How does a binder grip a surface that mixes prolines and other nonpolar side chains with charged residues and exposed backbone? That is the problem posed by this site on a bacterial YCII-related domain-containing protein, and the binder here is a nanobody. None of the designs has been made or tested, so all structures and binding effects are predictions.

The target sequence: MPRWIALFTDAPEMLEIRQQHGNAHLAYLDANRDKILIGGGLRPEPGMPFVGGLWVLDVESREEAVMLVESDPYYRPEFRRYELLVWGKAINRPVTL

The starting nanobody: ELQLVESGGGLVQAGGSLTVSCAASGFTEDVYFQGWSRQAPGKERELVAGITINGRILYADTVKGRFTISRDNAKNTLYLQMNSLKPEDTAMYYCARLRVSAASFRGVYLYWGQGTQVTVSG

The two are predicted to dock like this:
């Protein structure tokens, strides 16, 4: 069963938005945990600032993914770009993160 | 060659102050982020303070109000003034620069200094 990923690319202004809206964002991810299976920030290395994010989505369509992305308290179209791609595990083995 | 060299670390008593410096050479362009990160033994390196390309200054909550980041453009040097130091601030402190291409994060270039040790006793 295919899943989607959302790959986020952030402008530097998102660093301030992350600080201002962090709690609301985490609440949003938790409220949608049945569909946003994994959500996380991307850093080039530990100790570097966030430059984007990655979600793994269990949704039926690209349009459903768009609605989830754009309803996030973090979402600012001027500062956060995203790509939506169909994704699947190469090996059918259970994983806990 | 692009280099970042930290200095100014040392041993200081709790409640004391210390300033660490980062001299940069070979950098000729604006960067997405420049700042300070620290790593205590057995812990992940963590962002402490930074200045974004837009001039915004950011601090980790754990140092906000105690640490001040500043920059001397004439000397191409970044400073971290650390006041009211706590034993929890003990770590290797690293200067960092991050450049991203305008097109995407795929053109990410990372630069770290060698680190300078800050040890807070008491």
């Amino acid at each position: 069963m295919p899943r989607w990923i959302a790959l986020f690319t952030d402008a530097p202004e998102m660093l301030e938005i992350r600080q201002q809206h962090g709690n609301a964002h985490l609440a949003y991810l938790d409220a949608n945990r049945d569909k946003i299976l994994i959500g996380g920030g991307l850093r080039p290395e530990p100790g570097m600032p966030f430059v984007g994010g990655l979600w793994v989505l269990d949704v039926e369509s690209r349009e459903e993914a768009v609605m989830l992305v754009e309803s996030d308290p973090y979402y600012r179209p001027e500062f956060r770009r995203y790509e939506l791609l169909v994704w699947g595990k190469a090996i059918n083995r259970p994983v806990t993160l | 060659e692009l280099q970042l060299v930290e200095s100014g670390g040392g041993l200081v008593q709790a409640g004391g102050s210390l300033t660490v410096s980062c001299a940069a050479s070979g950098f000729t362009e604006d960067v997405y982020f420049q700042g300070w990160s620290r790593q205590a033994p057995g812990k992940e390196r963590e962002l402490v303070a930074g200045i974004t390309i837009n001039g915004r200054i950011l601090y980790a909550d754990t140092v906000k109000g105690r640490f001040t980041i500043s920059r001397d453009n004439a000397k191409n040097t970044l400073y971290l003034q650390m006041n009211s130091l706590k034993p929890e601030d003990t770590a290797m402190y690293y200067c960092a620069r991050l450049r991203v291409s305008a097109a995407s994060f795929r053109g990410v270039y990372l630069y770290w200094g060698q680190g300078t040790q800050v040890t807070v006793s008491g």

Numbering is sequential along each chain, not by an antibody scheme, and residues are the binder's unless marked as the target's. Each trial alters the reference, the best design so far.

What happens with F to I at position 33, N to L at position 54 and L to Y at position 110? Computed binding drops steeply. In the starting design, F33 rests on target P49, N54 hydrogen-bonds to target E13, and L110 lies against target P44, E45 and M48. The variant cannot be placed reliably, so the cause stays open.

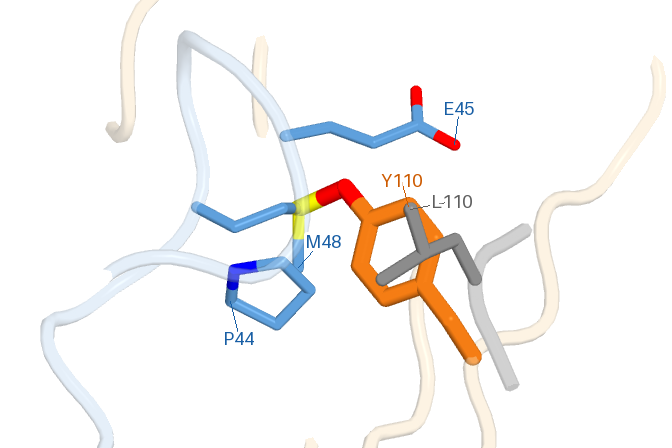
L to Y at position 110, with the old side chain gray, the new one orange and target P44, E45 and M48 blue. Here and below, any dashes link polar atoms that lie close in one sampled model; some don't hold up in repeat predictions, and the text doesn't count them.

How do Y to W at position 32, L to Y at position 98 and F to A at position 105 fare? They come out behind in the prediction. Y32 in CDR1 meets target A11, P12 and V51, while L98 in CDR3 meets target P44 and P49. Larger rings may crowd these spots, but the new binding geometry is uncertain.

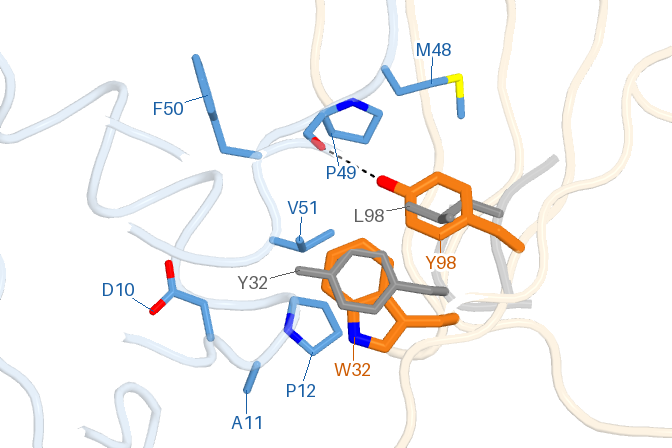
Y to W at position 32 and L to Y at position 98, near target P12, P49 and V51.

What about R to K at position 56, S to L at position 101 and F to L at position 105? Computed binding goes up, and this becomes the reference. Where F105 only grazed the surface, L105 settles on target T9 and V51, and A103 reaches target R81. K56 touches target E16 without arginine's salt bridge, and position 101 still has no lasting contact. A better-seated CDR3 is a plausible cause.

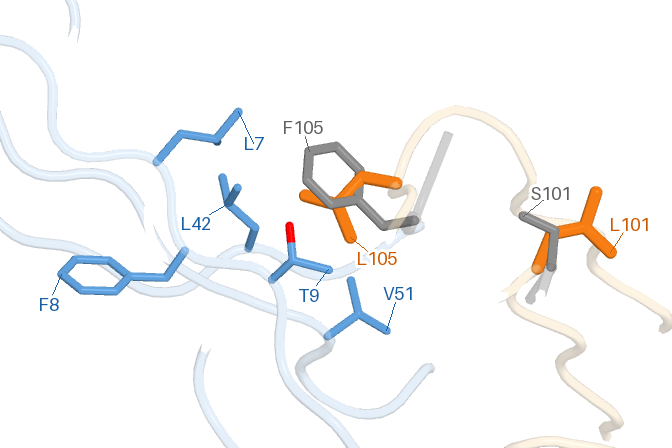
F to L at position 105 and S to L at position 101, with target L7, T9 and V51.

What follows from Y to F at position 32, R to K at position 97 and L to I at position 98? The set is predicted to be damaging. Phenylalanine lacks the hydroxyl with which Y32 bonds to the backbone of target D10, and isoleucine reshapes the contact with target P44 and P49. Either might matter, but no dependable structure emerges.

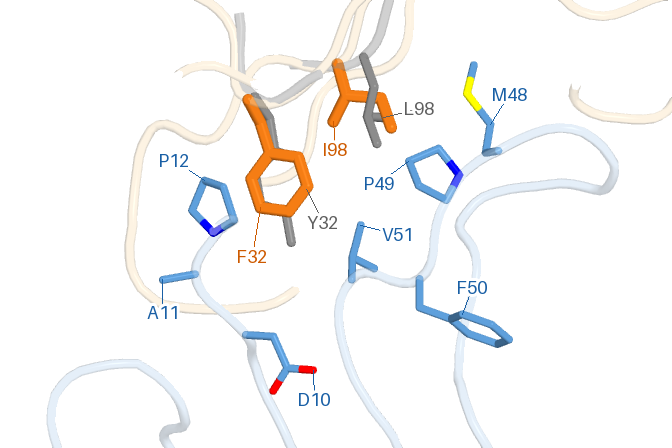
Y to F at position 32 and L to I at position 98, near target D10, P12 and P49.

What does L to V at position 110 do alone? It is predicted to be advantageous and is carried forward. Valine touches target P44, E45 and M48 just as leucine did. The contacts do not explain the gain, though a shorter side chain may fit more easily.

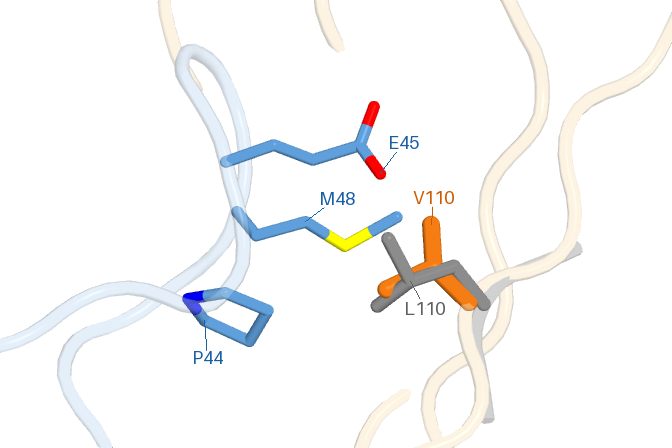
L to V at position 110, beside target P44, E45 and M48.

Where do I to F at position 53, L to F at position 98 and V to A at position 110 leave the design? It falls far behind in the prediction. F53 stays on target P12, but F98 trades target P44 for M48, and A110 keeps only target M48. Y32 also loses target D10, A11 and P12, suggesting a wider shift.

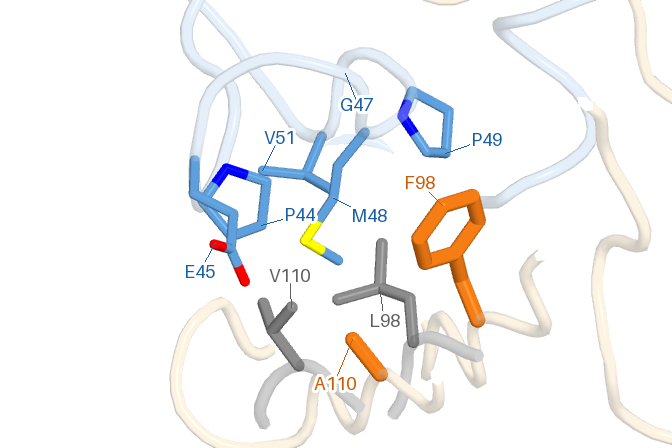
L to F at position 98 and V to A at position 110, near target P44, M48 and P49.

What comes of T to I at position 52, I to S at position 53 and V to L at position 108? The design comes out ahead in the prediction and becomes the reference. I52 holds target P12 as S53 eases away from it, L108 adds target V51, and L58 gains target E16 and Q19. The extra packing may outweigh the lost hydrogen bond from N54 to target E13.

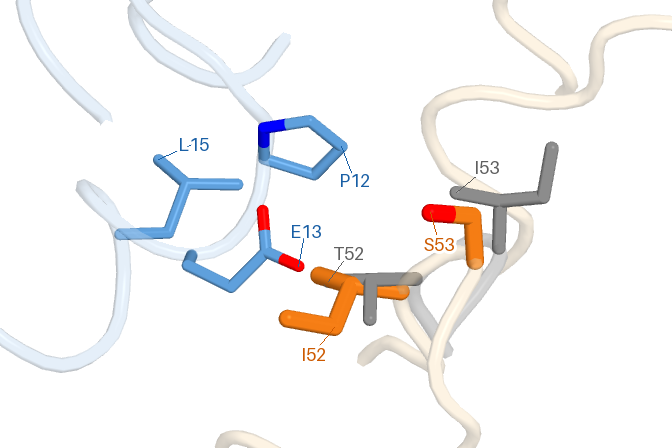
T to I at position 52 and I to S at position 53, beside target P12, E13 and L15.

How does the design respond to Y to L at position 32, I to G at position 52 and Y to R at position 59? Computed binding goes down sharply. L32 keeps only target P12, giving up tyrosine's hydrogen bonds to the backbone of target D10 and F50. G52 has no side chain to offer target P12, and position 59 loses its backbone bond to target Q19.

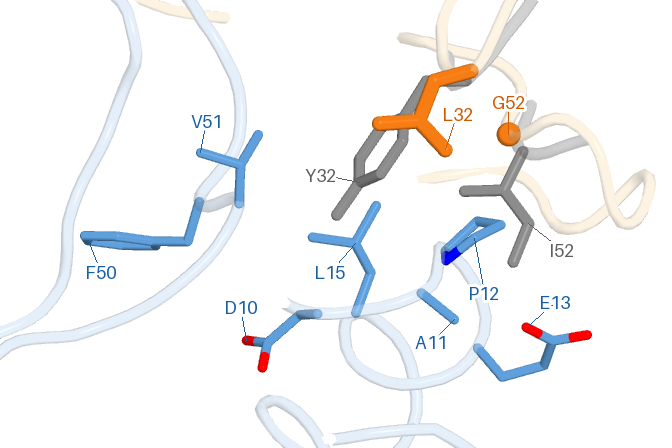
Y to L at position 32 and I to G at position 52, near target D10, P12 and F50.

What is the effect of K to R at position 56, L to I at position 58 and L to P at position 105? Together they are predicted to be damaging. Here both lysine and arginine form a salt bridge with target E16, but I58 loses that residue and P105 loses target L7 and V51. The bond from Y32 to target F50 also disappears.

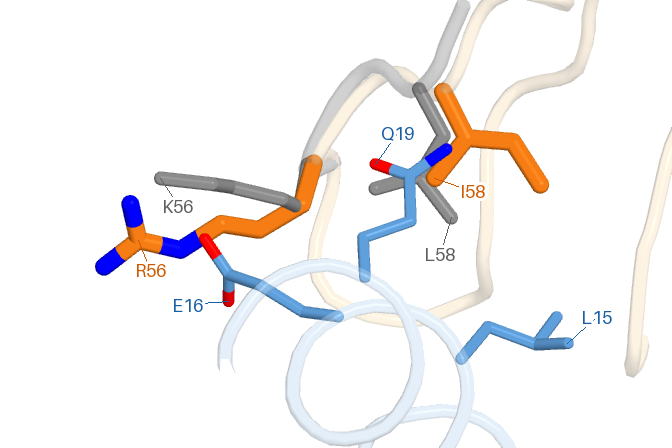
L to I at position 58 and K to R at position 56, beside target L15, E16 and Q19.

And L to V at position 58, with L to I at positions 105 and 108? This variant lands far behind in the prediction. I108 keeps target P44 and V51, but V58 only brushes target Q19, and I105 merely skims the patch around target T9. Side chains that branch close to the backbone may lack leucine's reach.

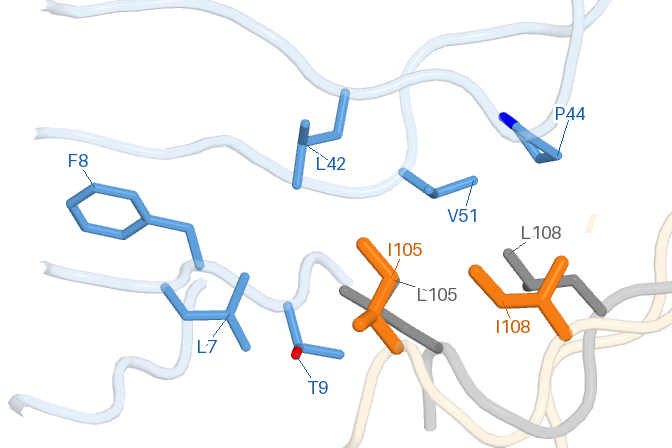
L to I at positions 105 and 108, near target L7, T9, P44 and V51.

What results from K to R at position 56, Y to I at position 59 and L to G at position 98? The predicted damage is large. R56 keeps the salt bridge, but position 59 releases target Q19 and G98 leaves target P44 and P49. Y32 loses both hydrogen bonds, perhaps because the gap lets the loops shift.

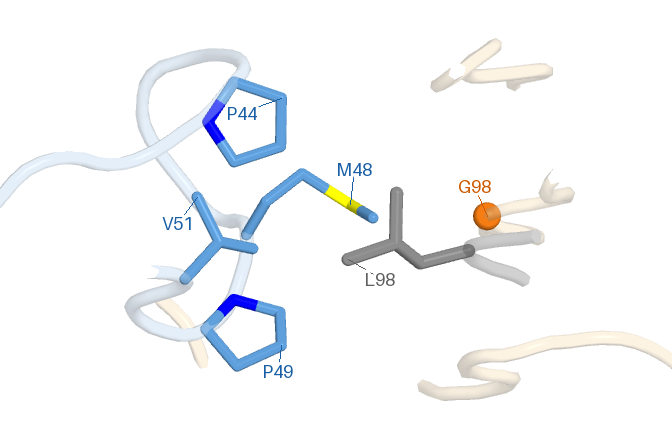
L to G at position 98, near target P44, M48 and P49.

How do Y to E at position 32, L to I at position 58 and L to P at position 105 compare with the reference? They are predicted to be tolerated, bringing no clear gain, and are not kept. E32 retains only target P12, I58 loses target E16, and P105 has no stable contact. These losses do not explain the level result.

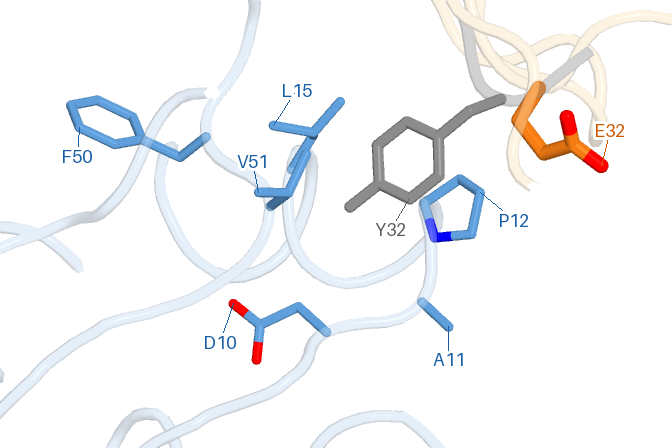
Y to E at position 32, near target D10, P12 and V51.

What do L to Y at position 98, L to V at position 108 and Y to F at position 111 bring? Computed binding falls a long way. Y98 leaves target P44 for M48 and V51, V108 loses target V51, and F111 gives up a faint touch on target M48. Y32 and Y59 each lose a hydrogen bond. As with phenylalanine earlier, a ring at position 98 may fit poorly.

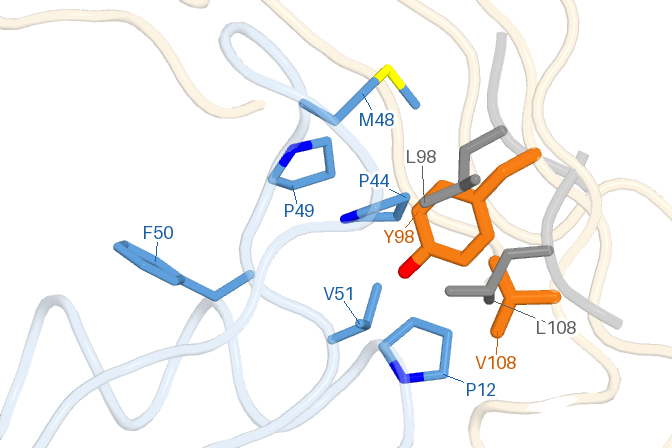
L to Y at position 98 and L to V at position 108, near target P44, P49 and V51.

What about Y to L at position 32, F to L at position 33 and N to G at position 54? The prediction puts them behind. L33 still covers target P49, and N54 had little contact to lose. Likelier causes are that L32 keeps only target P12 and that L58 slips off target Q19.

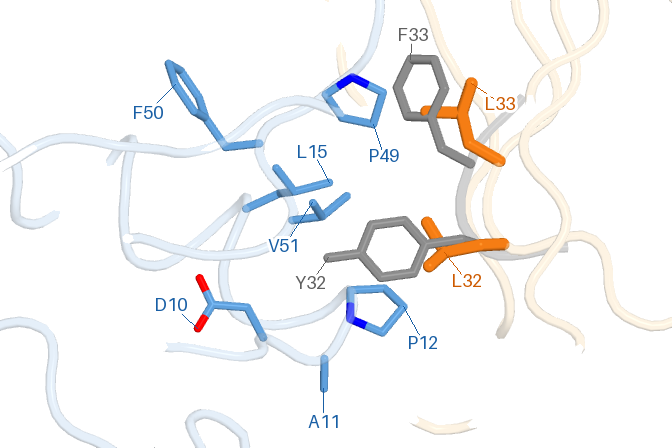
Y to L at position 32 and F to L at position 33, near target P12, P49 and F50.

What happens with V to I at position 31, Y to I at position 32 and R to L at position 106? Computed binding is about unchanged, and the reference stays. Positions 31 and 106 have no lasting contact before or after, I32 touches only target P12, and L98 loses target P49. Why this costs so little is unclear.

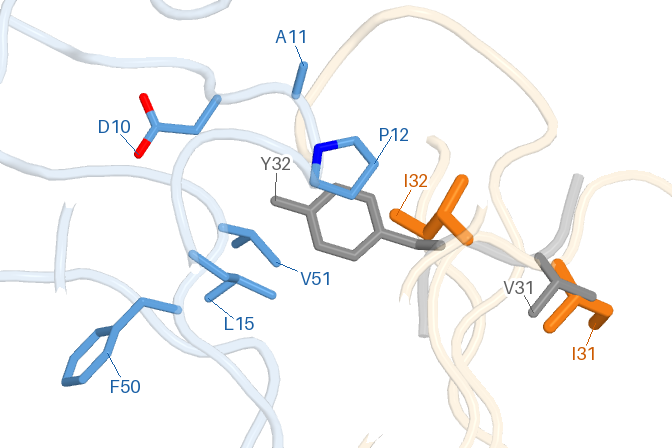
Y to I at position 32 and V to I at position 31, with target D10, P12 and V51.

How do D to G at position 30, S to G at position 53 and Y to K at position 109 fare? They come out ahead in the prediction, giving a new reference. None of these positions grips the target before or after. Y32 gains packing against target D10 but loses its bond to target F50, and L58 loses target E16. The contacts offer no clear reason; loop flexibility or a more positive charge may contribute.

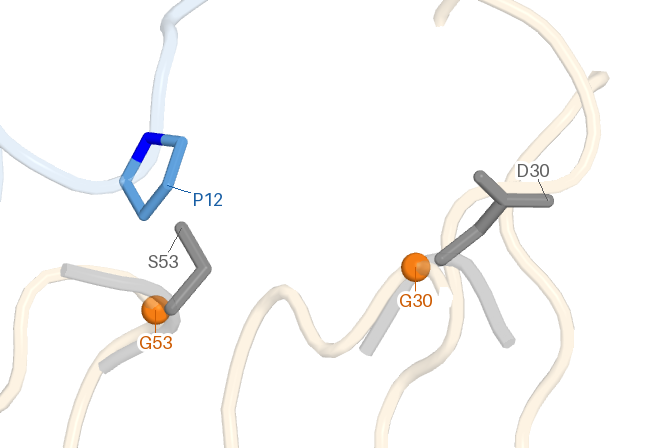
S to G at position 53 and D to G at position 30, with target P12.

What follows from Y to V at position 32, G to S at position 53 and L to I at position 58? Computed binding goes down. Contacts at positions 53 and 58 hold, but V32 keeps only target P12. L98 also loses target P44 and P49, which a new contact between A96 and target M48 apparently cannot offset.

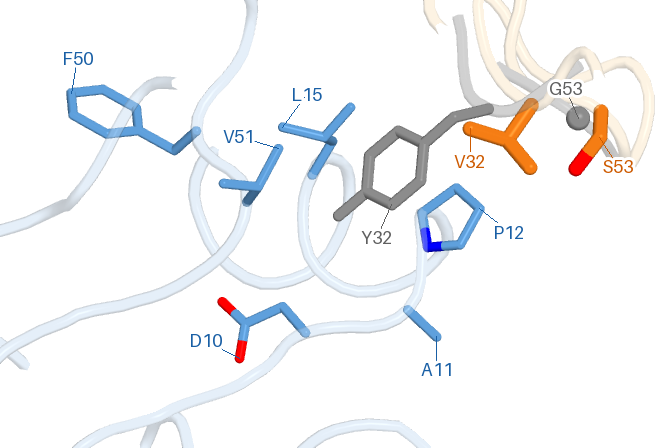
Y to V at position 32 and G to S at position 53, near target D10, P12 and V51.

Where do Y to L at position 32, L to I at position 58 and A to S at position 102 lead? They are predicted to be severely damaging. I58 keeps target L15 and Q19, and position 102 stays out of steady contact. L32 gives up target D10, A11 and V51, and L98 loses target P49, although A96 gains target M48.

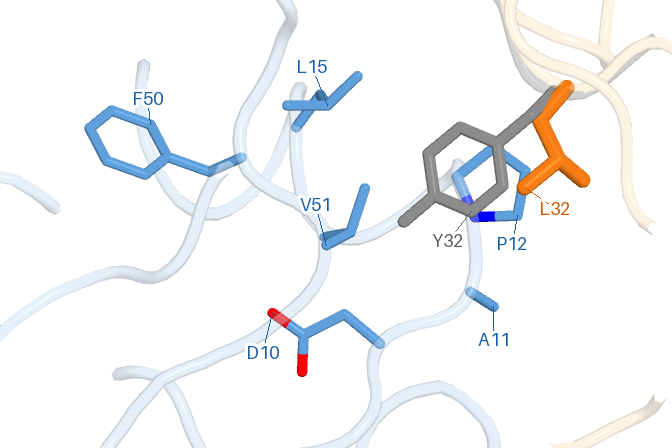
Y to L at position 32, near target D10, A11, P12 and V51.

The best design overall carries G30, I52, G53, K56, L101, L105, L108, K109 and V110. It comes out far ahead of the start in the prediction, with a confidently modelled interface.

Its sequence: ELQLVESGGGLVQAGGSLTVSCAASGFTEGVYFQGWSRQAPGKERELVAGIIGNGKILYADTVKGRFTISRDNAKNTLYLQMNSLKPEDTAMYYCARLRVLAASLRGLKVYWGQGTQVTVSG

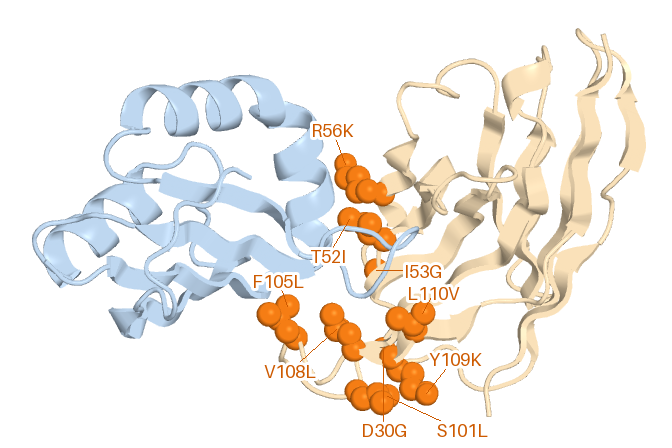
The final complex, with the target pale blue, the binder pale orange and side chains that differ from the start as orange spheres.

The predictions favor aliphatic side chains of matched size in CDR3: L98 on target P44 and P49, L105 on target L7, T9 and V51, L108 on target V51, and V110 on target P44, E45 and M48. Only valine's advantage is isolated by a single change. In CDR2 they favor I52 and L58 against the target helix, with K56 pairing with target E16 and the Y59 backbone bonding to target Q19. F33 and L47 cover target P49, while the unvaried framework residues S37, R45 and W112 supply hydrogen bonds to target G47 or E45.

Tyrosine at position 32 offers both packing and a hydrogen bond, although designs with glutamate or isoleucine there hold level. On the evidence of combined changes, the predictions disfavor rings or glycine at position 98, tyrosine or alanine at position 110, leucine at position 32, and exchanging the leucines at positions 58, 105 and 108 all together for residues that branch near the backbone.